# Antibody variants against a Pseudomonas immunity protein

The target is the Immunity protein 40 domain-containing protein from Pseudomonas.

Target sequence: MVIFWSEEIDAILDAGDSLESSGVRNWALTPVQAIDAIVRLSDAGVAILGGDVYVLGLGHVEQDYNSWFCNKDNFESEADFVVRSALEAREYVECYGVSNDGVFFALVPRA

Starting antibody Fv, each chain numbered sequentially: VH: EVQLQQFGAELVKPGASVKISCKASGYNFTSYFMDWVKQSHGKSLEWIGDIFAGAGLAVYNQKFKGKATLTVDKSSSTAYMELRSLTSEDTAIYYCARSENMTLDHWGQGTSVTVSS VL: DIVMTQSPSSLSVSAGEKVTMSCKSSQSLLHKPVKKDKLAWYQQKPGQPPKLLISGANIRASGVPDRFTGSGSGTDFTLTISSVQAEDLAVYYCQNPNVGLATFGAGTKLELK

All structures and binding changes here are computed, not measured, with each variant judged by how a model scores its predicted interface.

## Heavy-chain F33D

Heavy-chain F33, in CDR-H1, packs against target I35, V39 and R90. What happens with aspartate there?

Result: Computed binding goes down sharply, and no reliable pose emerges. A short, charged side chain probably cannot cover the nonpolar I35 and V39.

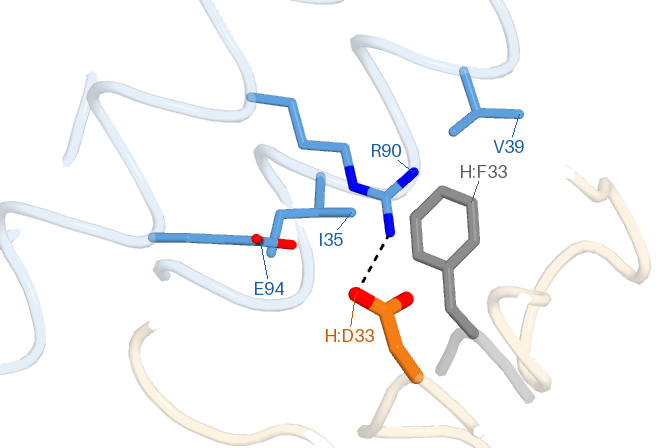
Heavy-chain F33D, with the old side chain gray, the new one orange, and target I35, V39, R90 and E94 blue. Each close-up shows one of several predicted models, with close polar atoms joined by dashes; the description keeps to bonds found in a majority of the models.

## Heavy-chain F33E

How does glutamate, one carbon longer than aspartate, fare against target I35, V39 and R90?

Result: It underperforms in silico, with an uncertain pose. Possible pairing with R90 seems not to repay the lost ring.

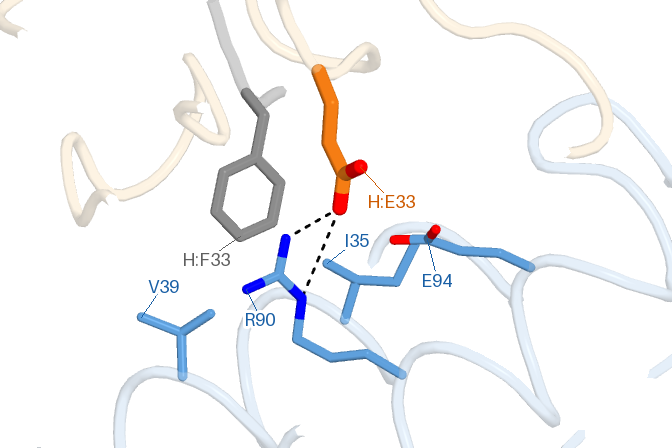
Heavy-chain F33E near target I35, V39, R90 and E94.

## Heavy-chain F33E + light-chain V34N + I59V

Light-chain V34 touches target Y92, C95 and Y96, while light-chain I59 meets target V98 and S99. What if both change alongside heavy-chain F33?

Result: The variant is far inferior by the score and cannot be placed reliably. The drop exceeds that of F33E alone, suggesting a further cost from one or both light-chain substitutions.

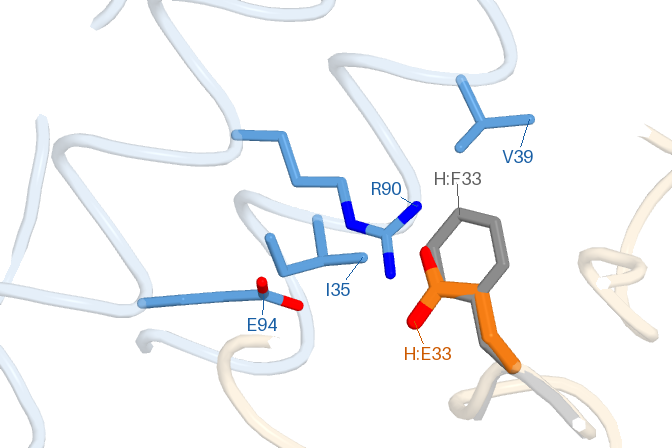
Heavy-chain F33E, overlaid on the parent pose, with target I35, V39, R90 and E94.

## Heavy-chain F33I + D50S + light-chain V99I

Heavy-chain F33 and light-chain V99 both pack against target R90, and heavy-chain D50 forms a salt bridge with it. What follows from changing all three?

Result: The combination is predicted to be very damaging, leaving the pose unresolved. Serine cannot balance the arginine's charge, a plausible but unisolated cause.

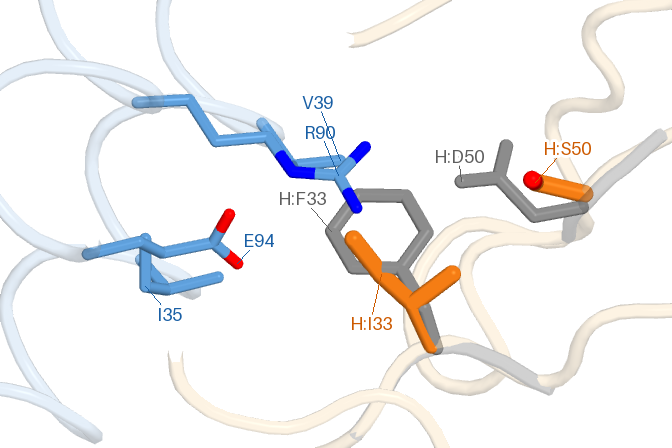
Heavy-chain F33I + D50S, overlaid on the parent pose, with target I35, V39, R90 and E94.

## Light-chain V34P

Light-chain V34, in CDR-L1, rests on target Y92, C95 and Y96. How does proline compare?

Result: Computed binding goes down, without a dependable pose. Proline restricts the backbone and may bend the loop away from this patch.

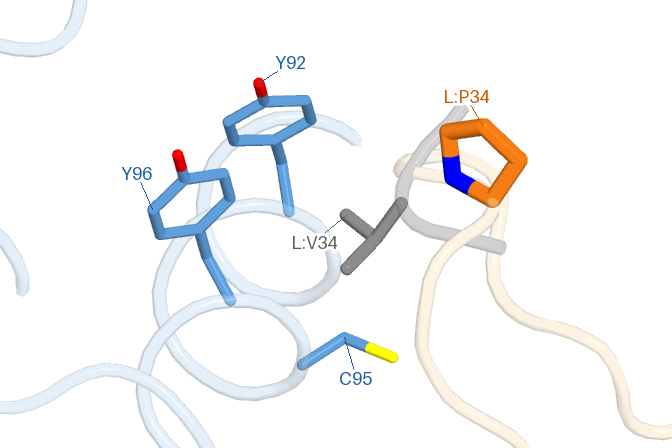
Light-chain V34P, overlaid on the parent pose, with target Y92, C95 and Y96.

## Heavy-chain F33W + G54Q + light-chain H31I

Heavy-chain F33 covers target I35, V39 and R90, heavy-chain G54 has no stable contact, and light-chain H31 meets target E91, Y92 and C95. What does replacing them do?

Result: The variant underperforms badly in silico, and its placement is uncertain. Tryptophan may be too bulky, but any of the three could be responsible.

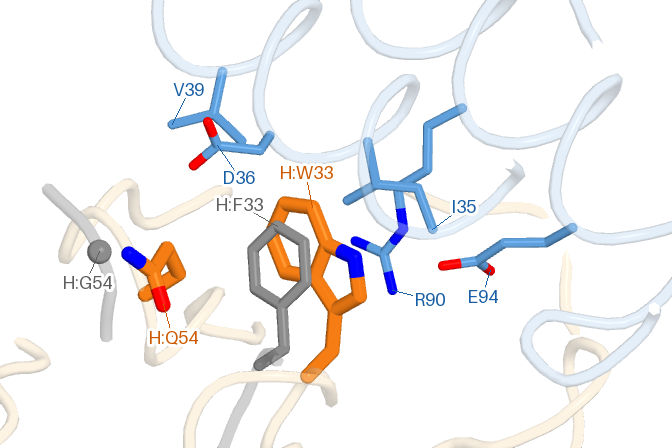
Heavy-chain F33W + G54Q near target I35, D36, V39, R90 and E94.

## Heavy-chain M102L

Heavy-chain M102, in CDR-H3, lies against target E91, E94 and C95. What changes with leucine?

Result: The variant is superior by the score and becomes the parent sequence. Leucine keeps the E94 and C95 contacts, while light-chain V99 picks up E91. A less flexible side chain may fit better, though the contacts offer no clear explanation.

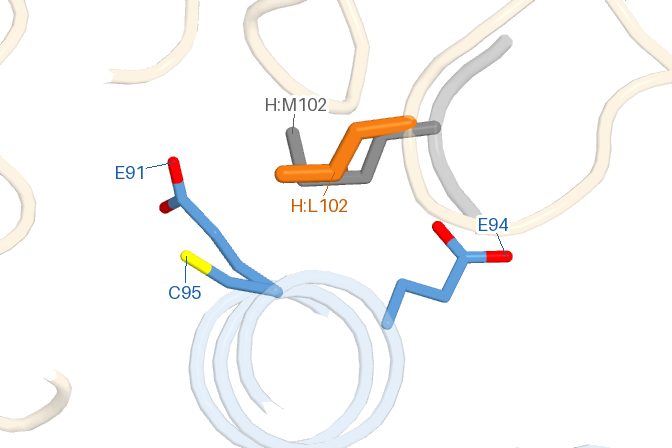
Heavy-chain M102L near target E91, E94 and C95.

## Light-chain V34A

Light-chain V34 still contacts target Y92, C95 and Y96. What is the effect of trimming it to alanine?

Result: Computed binding goes down steeply. Of these, alanine reaches only Y96, and light-chain I59 loses target V98 and S99, although light-chain K38 gains C95. Valine's bulk appears to support this pose.

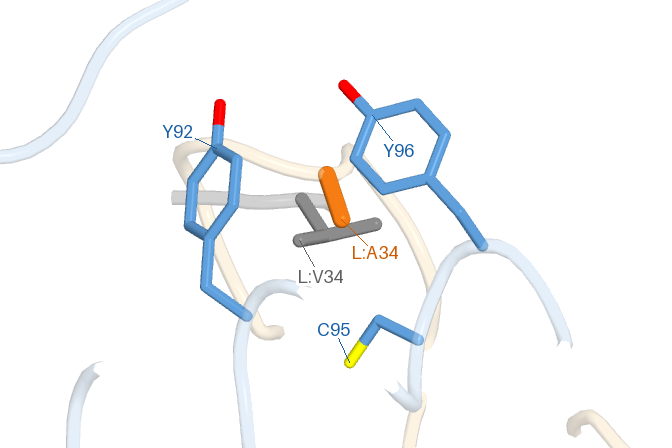
Light-chain V34A near target Y92, C95 and Y96.

## Heavy-chain G54L + light-chain H31N + N98R

Heavy-chain G54 and light-chain N98 make no lasting target contact, whereas light-chain H31 packs against target E91, Y92 and C95. How do the three substitutions fare together?

Result: The variant strongly outperforms in silico and becomes the parent sequence, with heavy-chain M102L retained. The pose shifts. Heavy-chain L54 packs against target D36, light-chain N31 has no settled contact, and light-chain R98 grazes target L87.

Heavy-chain L57 gains target R40 and D43, and heavy-chain Y32 gains target V98, while heavy-chain N101 loses target G97 and V98. Broader coverage of the helix bearing D36 may explain the gain, but no single substitution can be credited.

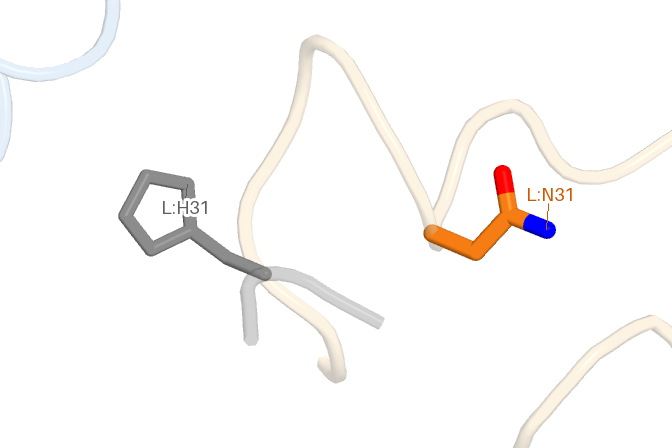
Light-chain H31N, with the previous binder overlaid on the new pose and no target residue close enough to draw.

## Heavy-chain F52T

Heavy-chain F52, in CDR-H2, spans target I35, D36 and V39. What does threonine do in its place?

Result: This substitution is predicted to be severely damaging, with no trustworthy pose. Threonine is probably too small and polar to cover that helix face.

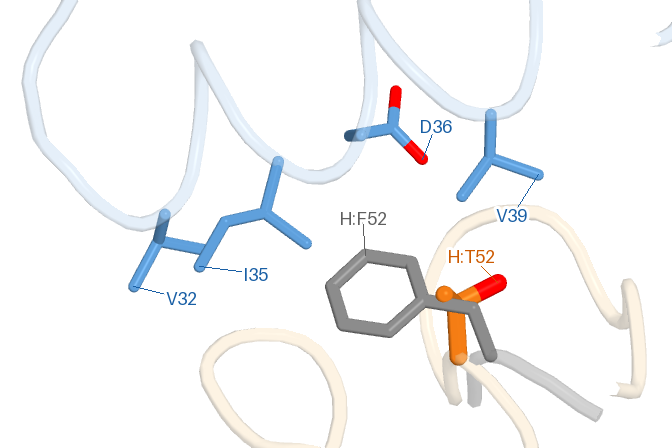
Heavy-chain F52T near target V32, I35, D36 and V39.

## Heavy-chain F33I + L57H + S99K

In the heavy chain, F33 contacts target I35, V39 and R90, L57 contacts target V39, R40 and D43, and S99 hydrogen-bonds to target R90. What is the net effect of replacing them?

Result: The set is predicted to be tolerated, scoring about level with the parent sequence, which stays. In a shifted pose, heavy-chain I33 meets target E94, and heavy-chain H57 keeps only V39. Heavy-chain K99 sits near the like-charged R90 but forms a salt bridge with E94, so gains and losses may cancel.

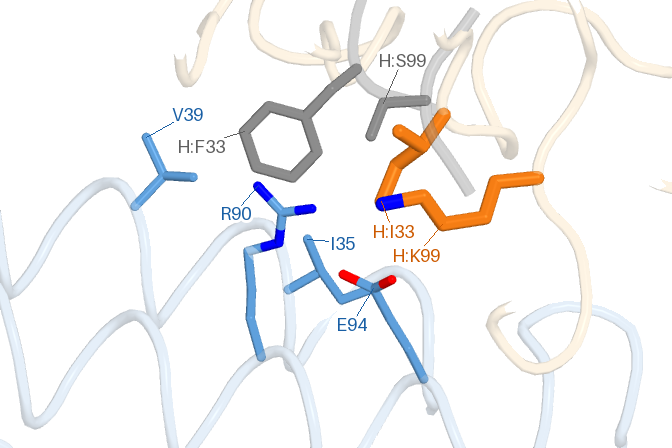
Heavy-chain F33I + S99K near target I35, V39, R90 and E94.

## Heavy-chain F33I

What happens when isoleucine alone replaces the ring against target I35, V39 and R90?

Result: Computed binding goes down markedly. Isoleucine touches target E94 instead, heavy-chain F52 loses V39, and heavy-chain S99 loses its hydrogen bond to R90. Nonpolar character alone seems insufficient, and L57H, S99K or both apparently compensated in the previous variant.

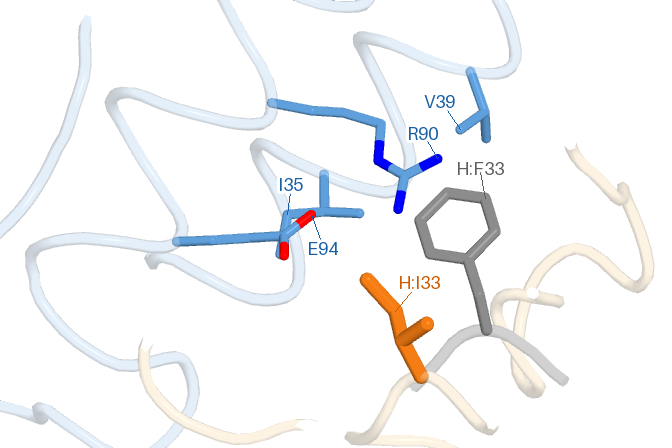
Heavy-chain F33I near target I35, V39, R90 and E94.

## Heavy-chain S31N + light-chain K36I + P97L

Heavy-chain S31 brushes target V32 and V98, while light-chain K36 and P97 have no persistent contact. How does this trio of substitutions compare?

Result: It is far inferior by the score. Heavy-chain N31 packs against target V32, light-chain I36 reaches C95, and light-chain L97 skims E91. However, heavy-chain F33 and F52 both lose target V39, and heavy-chain Y32 loses V98. The new peripheral contacts may come at the expense of central packing.

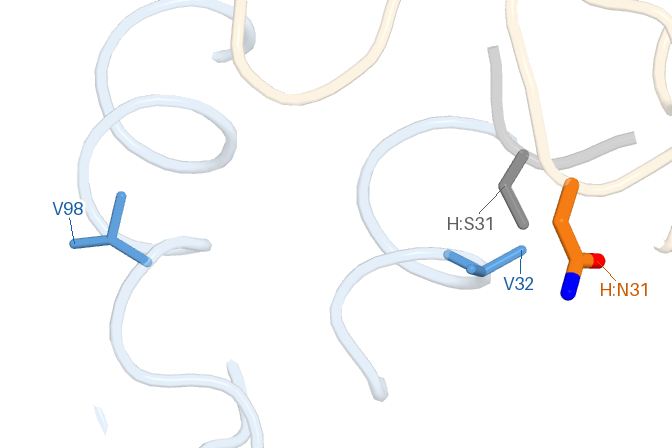
Heavy-chain S31N near target V32 and V98.

## Light-chain V34A in the current parent sequence

Light-chain V34 now has no stable target contact. What does alanine do in this setting?

Result: Computed binding is essentially unchanged, and the parent sequence stays. Alanine also makes no lasting contact, and light-chain K38 loses its salt bridge to target E91. Valine probably mattered earlier because that pose pressed it against the target.

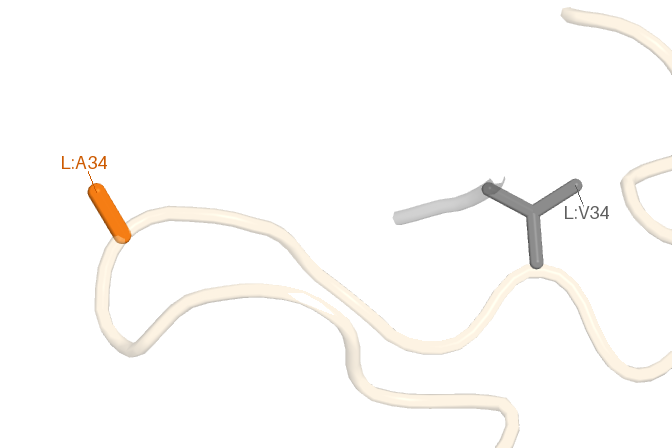
Light-chain V34A, with the parent binder overlaid on the new pose and no target residue close enough to draw.

## Heavy-chain F33E + L54W + light-chain P33Y

Heavy-chain F33 packs against target I35, V39 and R90, heavy-chain L54 meets target D36, and light-chain P33 just reaches target E88. What comes of one acid and two aromatic replacements?

Result: The variant underperforms heavily in silico and yields no convincing pose. F33E is a likely contributor, given its earlier showing, but the aromatics' effects cannot be separated.

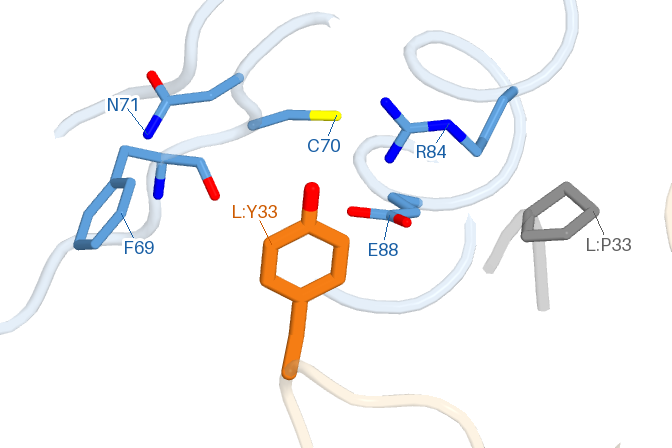
Light-chain P33Y, overlaid on the parent pose, with target F69, C70, N71, R84 and E88.

## What the predictions favor

The best design carries heavy-chain G54L + M102L and light-chain H31N + N98R. It is far superior to the start by the score, with a confidently predicted interface.

Final sequence: VH: EVQLQQFGAELVKPGASVKISCKASGYNFTSYFMDWVKQSHGKSLEWIGDIFALAGLAVYNQKFKGKATLTVDKSSSTAYMELRSLTSEDTAIYYCARSENLTLDHWGQGTSVTVSS VL: DIVMTQSPSSLSVSAGEKVTMSCKSSQSLLNKPVKKDKLAWYQQKPGQPPKLLISGANIRASGVPDRFTGSGSGTDFTLTISSVQAEDLAVYYCQNPRVGLATFGAGTKLELK

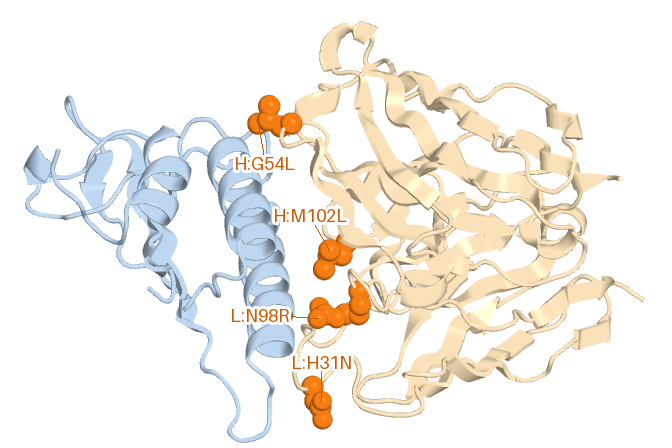
The final complex, with the target pale blue, the binder pale orange and substituted side chains as orange spheres.

The predictions favor phenylalanines at heavy-chain 33 and 52, covering target I35 and V39. Leucines at heavy-chain 54 and 57 extend that cover to D36, R40 and D43, although neither is tested alone.

Target R90 sits between the acidic heavy-chain D50, the hydrogen-bonding heavy-chain S99 and the nonpolar heavy-chain F33 and L102. Nearby, light-chain K38 supplies a positive partner for target E91, though one variant loses that salt bridge at little predicted cost.

The predictions argue against acids at heavy-chain 33, shrinking either phenylalanine on its own, and adding peripheral contacts while losing target V39. Light-chain 34 appears to need valine's bulk only in poses where it meets the target.